# Nanobody edits at a strand-rich site on a DUF4429 domain-containing protein

A lone arginine stood out at the binding site on the target, a DUF4429 domain-containing protein, placing a positive charge on a surface of strands that also carried methionine, valine and histidine. A nanobody directed at this site was edited in steps, each made on the running best. All structures were predicted, and effects on binding were inferred from scoring their interfaces rather than measured.

Target sequence: MASATDLFLSGDHEHAKQLVHAALIAQGFEVSLTPTRGFHARRGSQALTVLFGGLAGGKFQITFLIEFMVTEQGLLVARISRNMTGGALKGGAIGAVKTSNAFDETVARLQETLMRDGAFVSRLDHQ

Starting nanobody: QVQLQESGGGLVQPGGSLRLSCAASGTISKKNDMGWYRQAPGKERELVASIAGGSSPLYAESVEGRFTISRDNVKNTLYLQMNSLKPEDTAMYYCRDIDSGSWGQGTQVTVSS

A model of the two together, with the target as the first chain:
């Protein structure tokens, strides 16, 4: 399972960042800017909340970080990563798996949106 | 386990240059993803530059054109050449083997007049 994924993006950089922002919003994330002009994306996980709600009595929330970088050739790259300490600590092995599945689904939906809009170039997963 | 030791930090004037080094102990595959991160006081640690085996380097937008990441697989060493330094570059700089998740202890860079 990837700890982070790089999505290589074509076209105007600000437009590509807007596509990423809009795609995250469309997936139900609450999105805020980071100090480095990336995104924090947060949402509730209804499946994880239901699974753990009767035992722990709380809502489960998923948080991803999106960082924008550039290649030496000027191609924009969006690196999506997850909070590596939150999932394993909050839900044990089951929580870690569900967080990893949510990450994989989020990346897949981002990639699909970017491909549909013609902005996707390639993908690189980090272990 | 890979152990990482950073060096080359220091105090420098704005517009100056520094070259950071990260020596790795043990055997590192030249295919490992390596990176430099930095953390300013009160801020989250952020990626500055990364280099993957077989891929071009990536840079944070804030350092693009000023910083150059490189590696010497013979010396088992990762470098960060930092040019045109700004006060905003002041931070503790960490070397990371991204594949293993190992961190170095950090080296302080301070850019001040």
């Amino acid at each position: 399972m990837a700890s982070a994924t790089d999505l290589f993006l074509s076209g105007d950089h600000e437009h590509a960042k807007q596509l990423v922002h809009a795609a995250l919003i469309a997936q139900g994330f609450e999105v805020s800017l980071t100090p480095t002009r990336g995104f924090h994306a947060r949402r509730g996980s209804q499946a994880l909340t239901v699974l753990f709600g009767g035992l722990a009595g709380g809502k489960f929330q998923i948080t991803f970080l999106i960082e924008f970088m550039v290649t030496e050739q000027g191609l924009l790259v969006a690196r999506i990563s997850r909070n590596m300490t939150g999932g394993a600590l909050k839900g044990g092995a089951i929580g870690a798996v569900k967080t990893s599945n949510a990450f994989d689904e989020t990346v897949a939906r981002l990639q699909e949106t970017l491909m549909r809009d013609g902005a996707f170039v390639s993908r690189l997963d980090h272990q | 386990q890979v152990q990482l030791q950073e060096s080359g930090g220091g105090l420098v004037q704005p517009g100056g240059s520094l070259r950071l080094s990260c020596a790795a102990s043990g055997t590192i595959s030249k295919k490992n993803d390596m990176g430099w991160y930095r953390q300013a006081p009160g801020k989250e640690r952020e990626l500055v530059a990364s280099i993957a085996g077989g891929s071009s380097p990536l840079y944070a937008e804030s350092v693009e054109g000023r910083f150059t990441i490189s590696r010497d697989n013979v010396k088992n060493t990762l470098y960060l050449q930092m040019n045109s330094l700004k006060p905003e570059d002041t931070a503790m700089y960490y070397c990371r083997d991204i594949d293993s998740g190992s961190w170095g202890q950090g080296t302080q860079v301070t850019v001040s007049s």

Numbering ran sequentially along each chain, not by an antibody scheme. The starting binder met the target mostly through CDR2, with one hydrogen bond from CDR1. In its framework, L47 lay against target M69 and R79, E61 formed a salt bridge with target K17, and E64 rested on target V70.

## CDR2 beside target V70 and E72

Step 1 changed P to Y at position 57, where the CDR2 proline rested against E72 in a target loop. The variant was predicted to bind more weakly and was set aside. It could not be placed reliably on the target, perhaps because the compact, rigid proline had helped to shape CDR2.

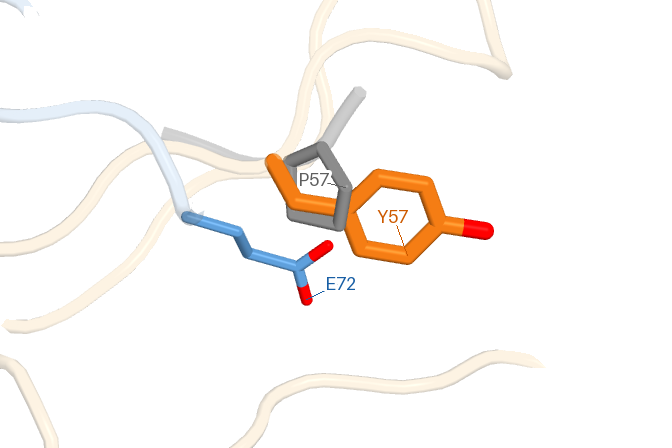
P to Y at position 57 near target E72, with the old side chain in gray, the new one in orange and the target in blue. Each close-up shows one of several predicted models, with close polar atoms joined by dashes; the text follows the consensus of the predictions, so the two can differ.

Step 2 changed Y to R at position 59. This CDR2 tyrosine lay against target E72 and shared a backbone hydrogen bond with target V70. Computed binding was essentially unchanged, and the tyrosine stayed. Arginine lost the E72 contact but kept the backbone bond, suggesting that the main chain did much of the work here.

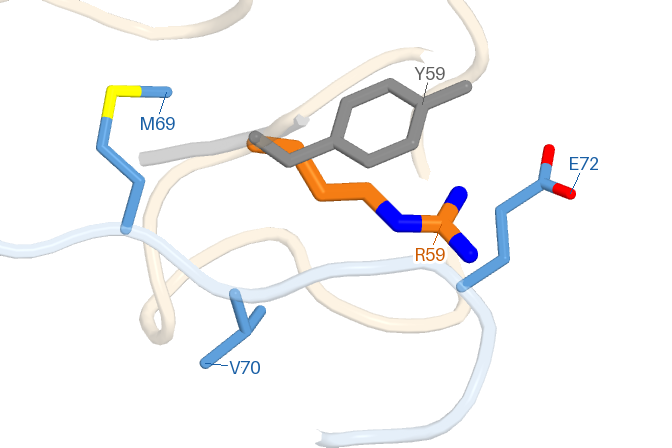
Y to R at position 59, with target M69, V70 and E72.

## Polar contacts with target H126 and R79

In step 3, the edit was D to A at position 33, the CDR1 residue that hydrogen-bonded to target H126. Computed binding fell sharply. No dependable pose emerged, which could reflect either the lost bond or a poor fit of alanine in this part of CDR1.

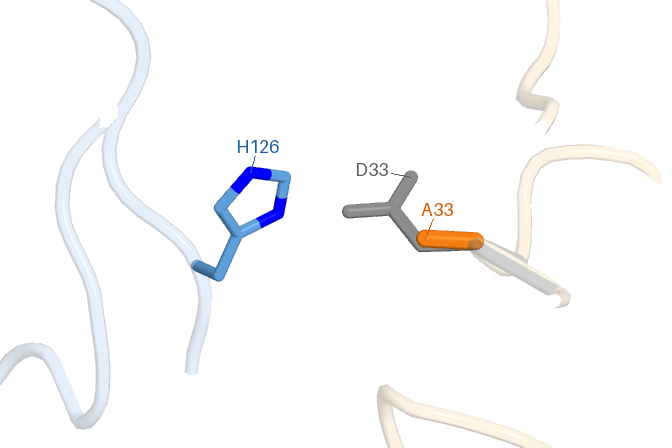
D to A at position 33, overlaid on the earlier pose beside target H126.

Step 4 changed S to D at position 50, where the CDR2 serine hydrogen-bonded to target R79. The design was predicted to bind more tightly and became the running best. D50 formed a salt bridge with R79, and binder Y59 gained a hydrogen bond to target E72. A negative carboxylate probably complemented the arginine better than a neutral hydroxyl had.

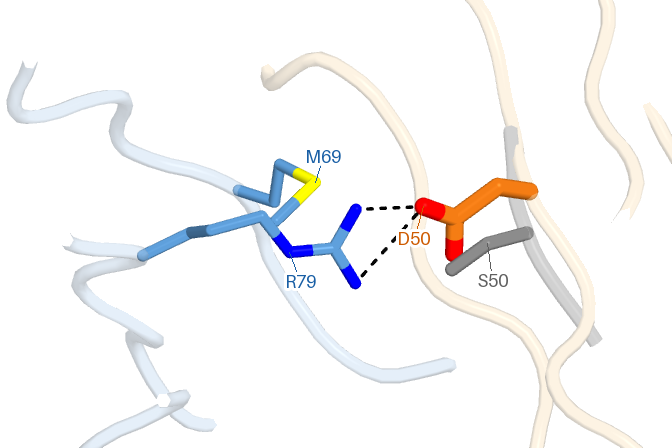
S to D at position 50, with target M69 and R79.

## CDR2 across the target strands

Step 5 combined A to S at position 52 with Y to I at position 59. A52, in CDR2, only grazed target H126, while Y59 contacted target V70 and E72. The pair was inferior by the score and was dropped. Serine still just brushed H126, and isoleucine kept the backbone bond but lost E72. That loss or isoleucine's branched shape may have mattered, although a cost from serine could not be excluded.

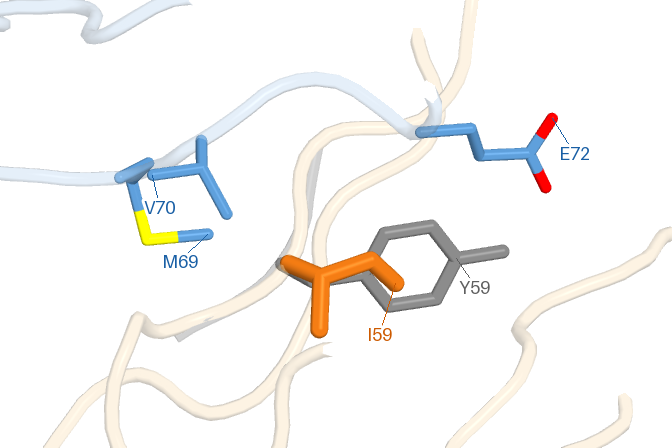
Y to I at position 59, with target M69, V70 and E72.

Step 6 changed L to A at position 58, whose CDR2 leucine nestled against target M69, T71 and V77. Computed binding went down steeply, and the model found no convincing arrangement of the complex. A methyl group was probably too small to cover this largely nonpolar patch.

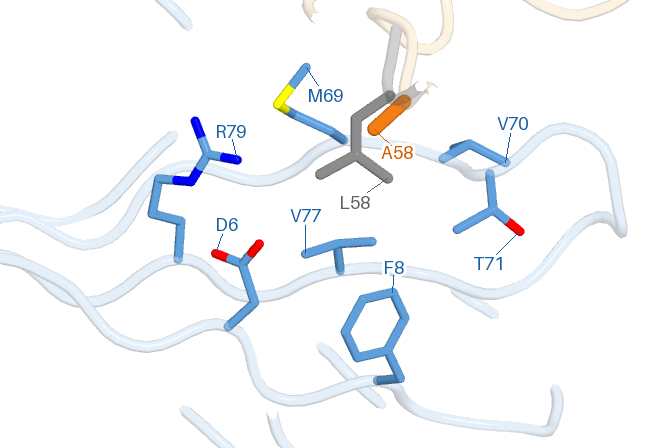
L to A at position 58, with target residues including M69, T71 and V77.

Step 7 paired L to V at position 58 with Y to W at position 59, altering both the leucine on that patch and the tyrosine beside target V70 and E72. The variant was predicted to bind far more weakly, and its placement was uncertain. Valine may have lacked reach, or tryptophan may have crowded the target loop.

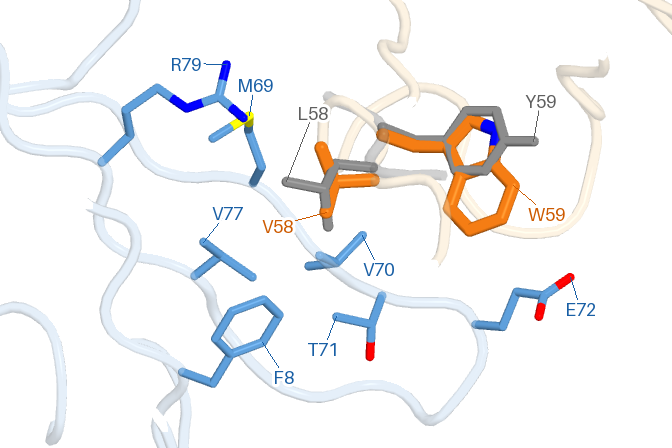
L to V at position 58 and Y to W at position 59, with target residues including M69, V70, E72 and V77.

The same two residues, with the same contacts, were edited in step 8: L to Q at position 58 and Y to P at position 59. This design was far inferior by the score and had no trustworthy pose. Glutamine brought a polar amide to a nonpolar surface, while proline restricts the backbone and lacks the amide hydrogen used in main-chain pairing. Either could have been responsible.

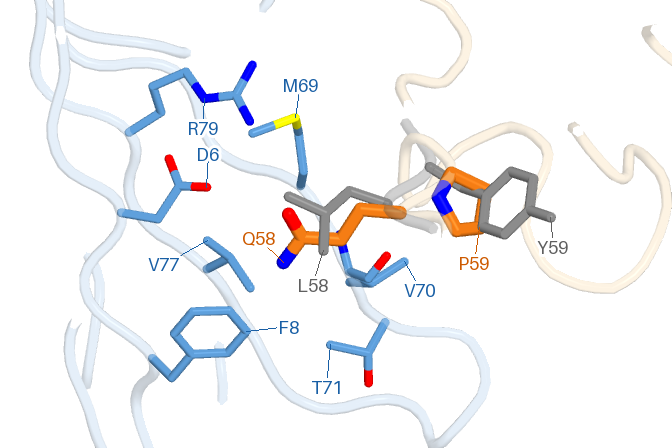
L to Q at position 58 and Y to P at position 59, overlaid on the earlier pose near target M69, V70, T71 and V77.

## Around target R79, H126 and E72

Step 9 changed D to M at position 50, replacing the salt-bridge partner of target R79. A large drop in computed binding followed, and D50 was retained. The complex was no longer well defined, plausibly because methionine added bulk and offered the arginine neither a charge nor a good hydrogen bond.

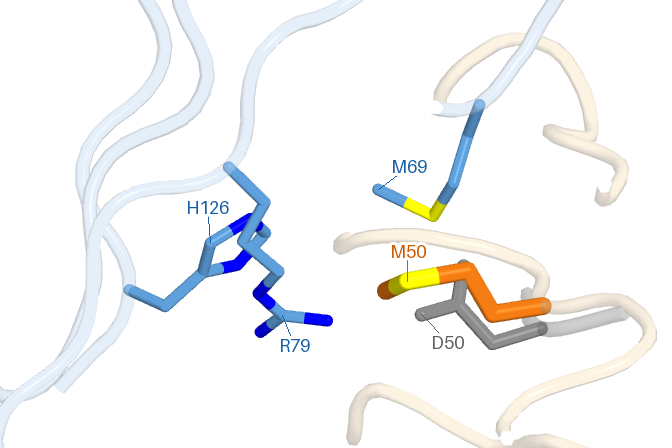
D to M at position 50, with target M69, R79 and H126.

Step 10 joined D to G at position 33 with Y to F at position 59. D33 had hydrogen-bonded to target H126, and Y59 to target E72 and the V70 backbone. Computed binding went up, and both edits entered the running best. G33 made no consistent target contact, while F59 kept the backbone bond and lay against E72 without hydrogen-bonding to it.

These contacts did not explain the gain, and neither edit could be credited alone. The H126 bond was evidently dispensable in this design, so the earlier alanine result may have reflected local backbone preferences or the different residues then at positions 50 and 59.

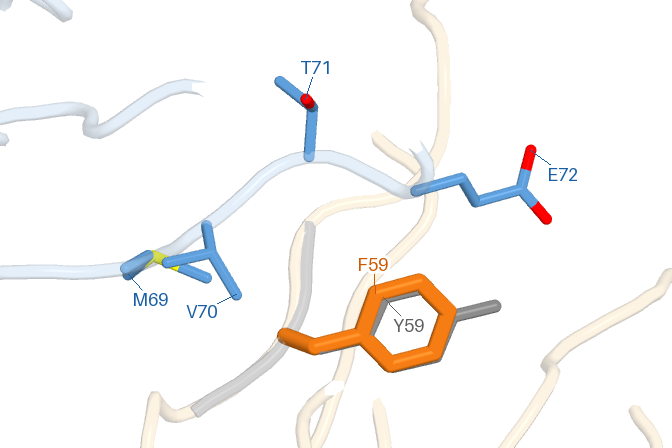
Y to F at position 59, with target M69, V70, T71 and E72.

In step 11, the edit was A to M at position 52, where alanine by then had no persistent contact with the target. The variant was superior by the score and became the running best. M52 settled against target H126, suggesting that its long, flexible side chain spanned a gap that alanine could not.

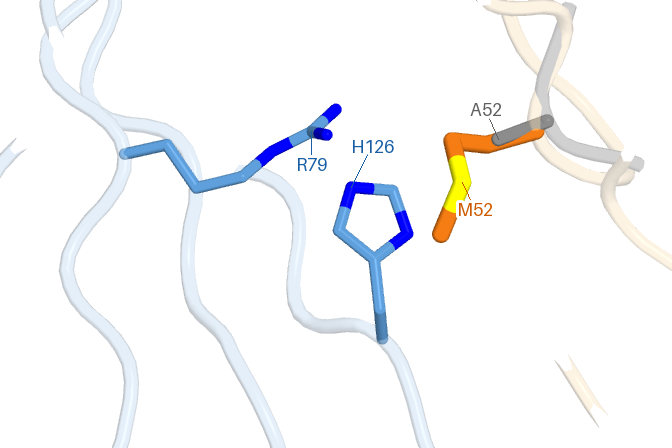
A to M at position 52, with target R79 and H126.

Step 12 changed M to Y at position 52 and L to R at position 58. The methionine had touched target H126, and the leucine target M69, T71 and V77. Much weaker binding was predicted, with no reliable pose. Placing a charge on the nonpolar patch near target R79 was a likely cause, though the stiffer tyrosine may have contributed.

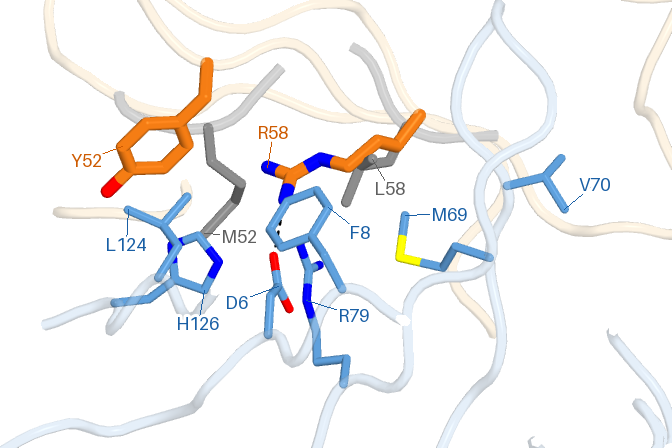
M to Y at position 52 and L to R at position 58, with target residues including M69, R79 and H126.

Step 13 combined D to S at position 50 with M to L at position 52, replacing the partners of target R79 and H126, respectively. Computed binding dropped greatly, and the binder's position was unresolved. Loss of the salt bridge may have been enough, leaving the effect of leucine unknown.

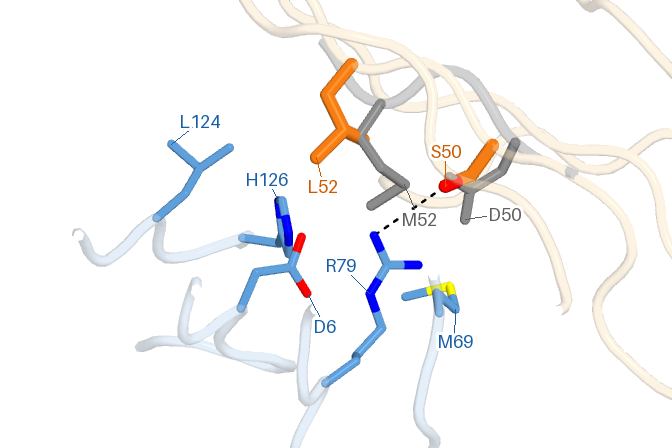
D to S at position 50 and M to L at position 52, with target residues including R79 and H126.

Step 14 made only the edit of D to S at position 50, opposite target R79. This variant was predicted to bind far more weakly than the running best. Serine made only glancing contact with R79, without the hydrogen bond it had formed at the start. The result supported the charge pair as a major contributor to the modelled interface.

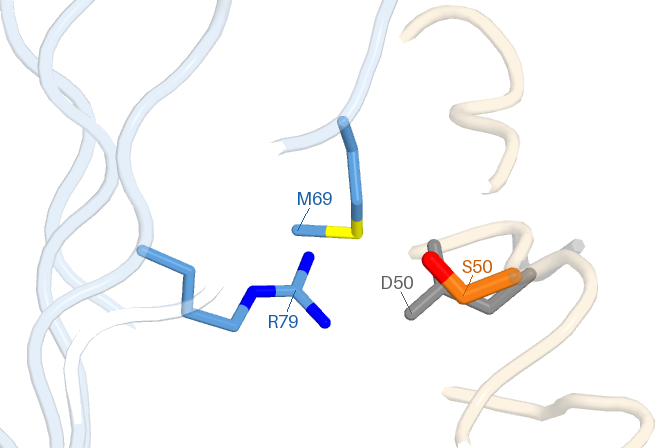
D to S at position 50, with target M69 and R79.

## The CDR2 segment from position 57 to 59

Step 15 changed P to F at position 57, where proline lay against target E72. The design proved far inferior by the score. Phenylalanine still touched E72, so the contacts did not account for the loss. As with tyrosine, giving up proline's backbone constraint for a large ring may have disturbed CDR2.

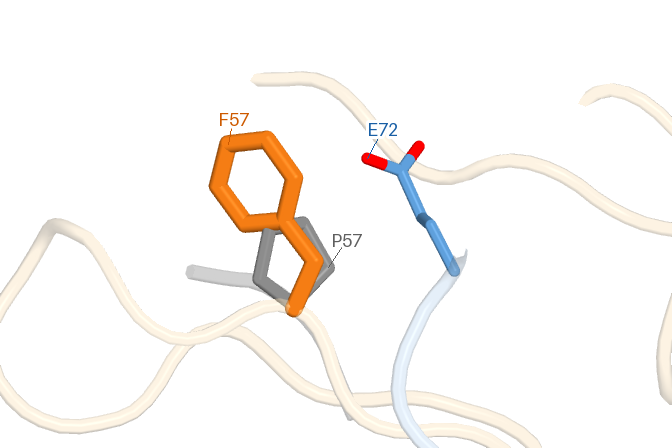
P to F at position 57, with target E72.

Step 16 changed L to S at position 58, over target M69, T71 and V77. Computed binding went down markedly, and no clear docking arrangement remained. Small and polar, serine probably supplied neither the reach nor the nonpolar surface of leucine.

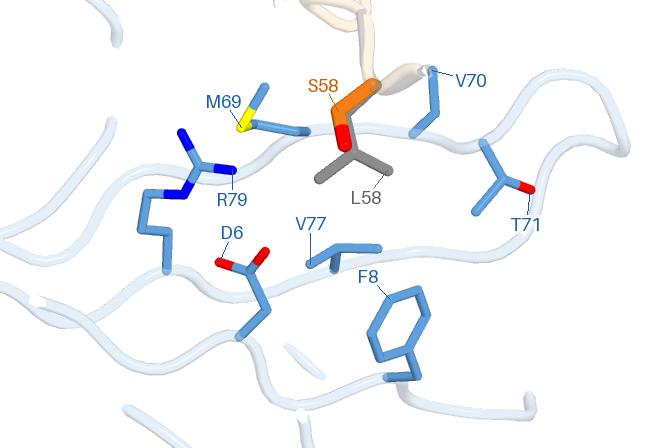
L to S at position 58, overlaid on the earlier pose near target M69, T71 and V77.

In step 17, the edit was L to Q at position 58, on the same patch. The variant was predicted to bind much more weakly and could not be positioned with confidence. Because glutamine is close to leucine in size, bulk alone appeared insufficient without hydrophobic character.

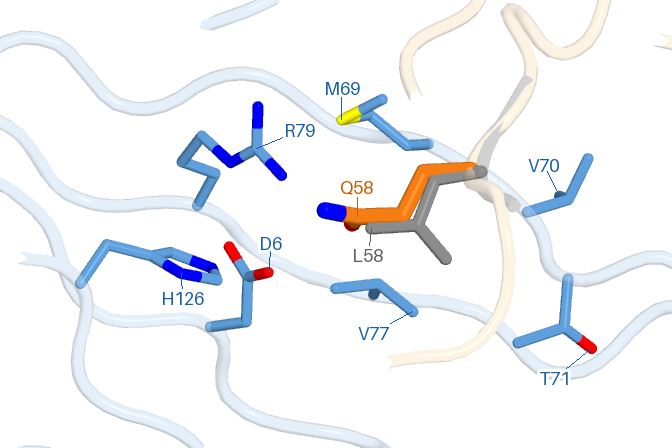
L to Q at position 58, overlaid on the earlier pose near target M69, T71, V77 and R79.

Step 18 paired D to S at position 50 with F to Y at position 59. D50 had bridged to target R79, and F59 had contacted target V70 and E72. Computed binding fell far below that of the running best, and the pose was uncertain. Serine alone had already caused a large loss, so little could be inferred about the restored tyrosine.

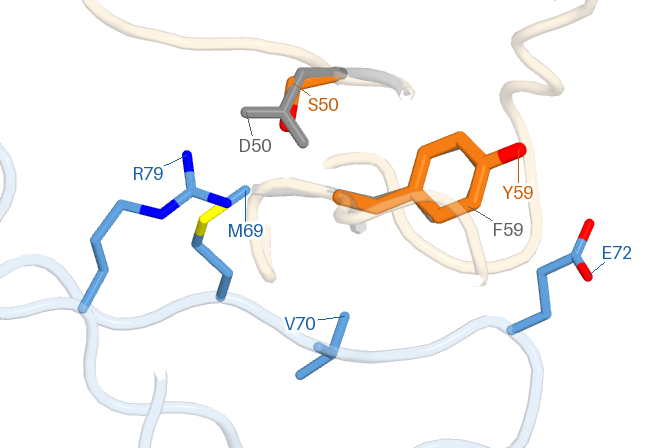
D to S at position 50 and F to Y at position 59, overlaid on the earlier pose with target M69, V70, E72 and R79.

## The whole interface

The best design overall came from step 11 and was far superior to the start by the score, with a confidently predicted interface. It carried D to G at position 33, S to D at position 50, A to M at position 52 and Y to F at position 59.

Final nanobody: QVQLQESGGGLVQPGGSLRLSCAASGTISKKNGMGWYRQAPGKERELVADIMGGSSPLFAESVEGRFTISRDNVKNTLYLQMNSLKPEDTAMYYCRDIDSGSWGQGTQVTVSS

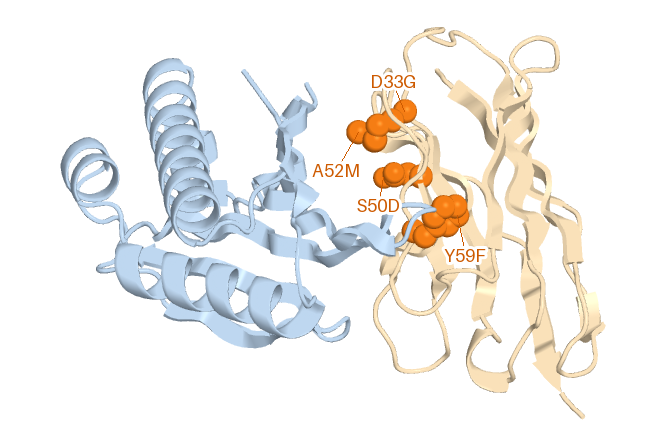
The final complex, with the target in pale blue, the binder in pale orange and side chains that differ from the start as orange spheres.

The predictions favored an interface carried by CDR2: aspartate at position 50 to pair with target R79, leucine at 58 to cover target M69, T71 and V77, and methionine at 52 to reach target H126. They also favored proline at 57 beside target E72 and a residue at 59 that kept the backbone bond to target V70. Phenylalanine served there, though its benefit was seen only together with glycine at 33. Framework residues L47, E61 and E64 contacted target M69, K17 and V70, respectively, but were never varied.

The predictions disfavored serine or methionine in place of the charge at binder position 50, aromatic rings at 57 and, in the starting design, alanine at 33. Every design with a smaller, polar or charged replacement for L58 was predicted to bind far more weakly.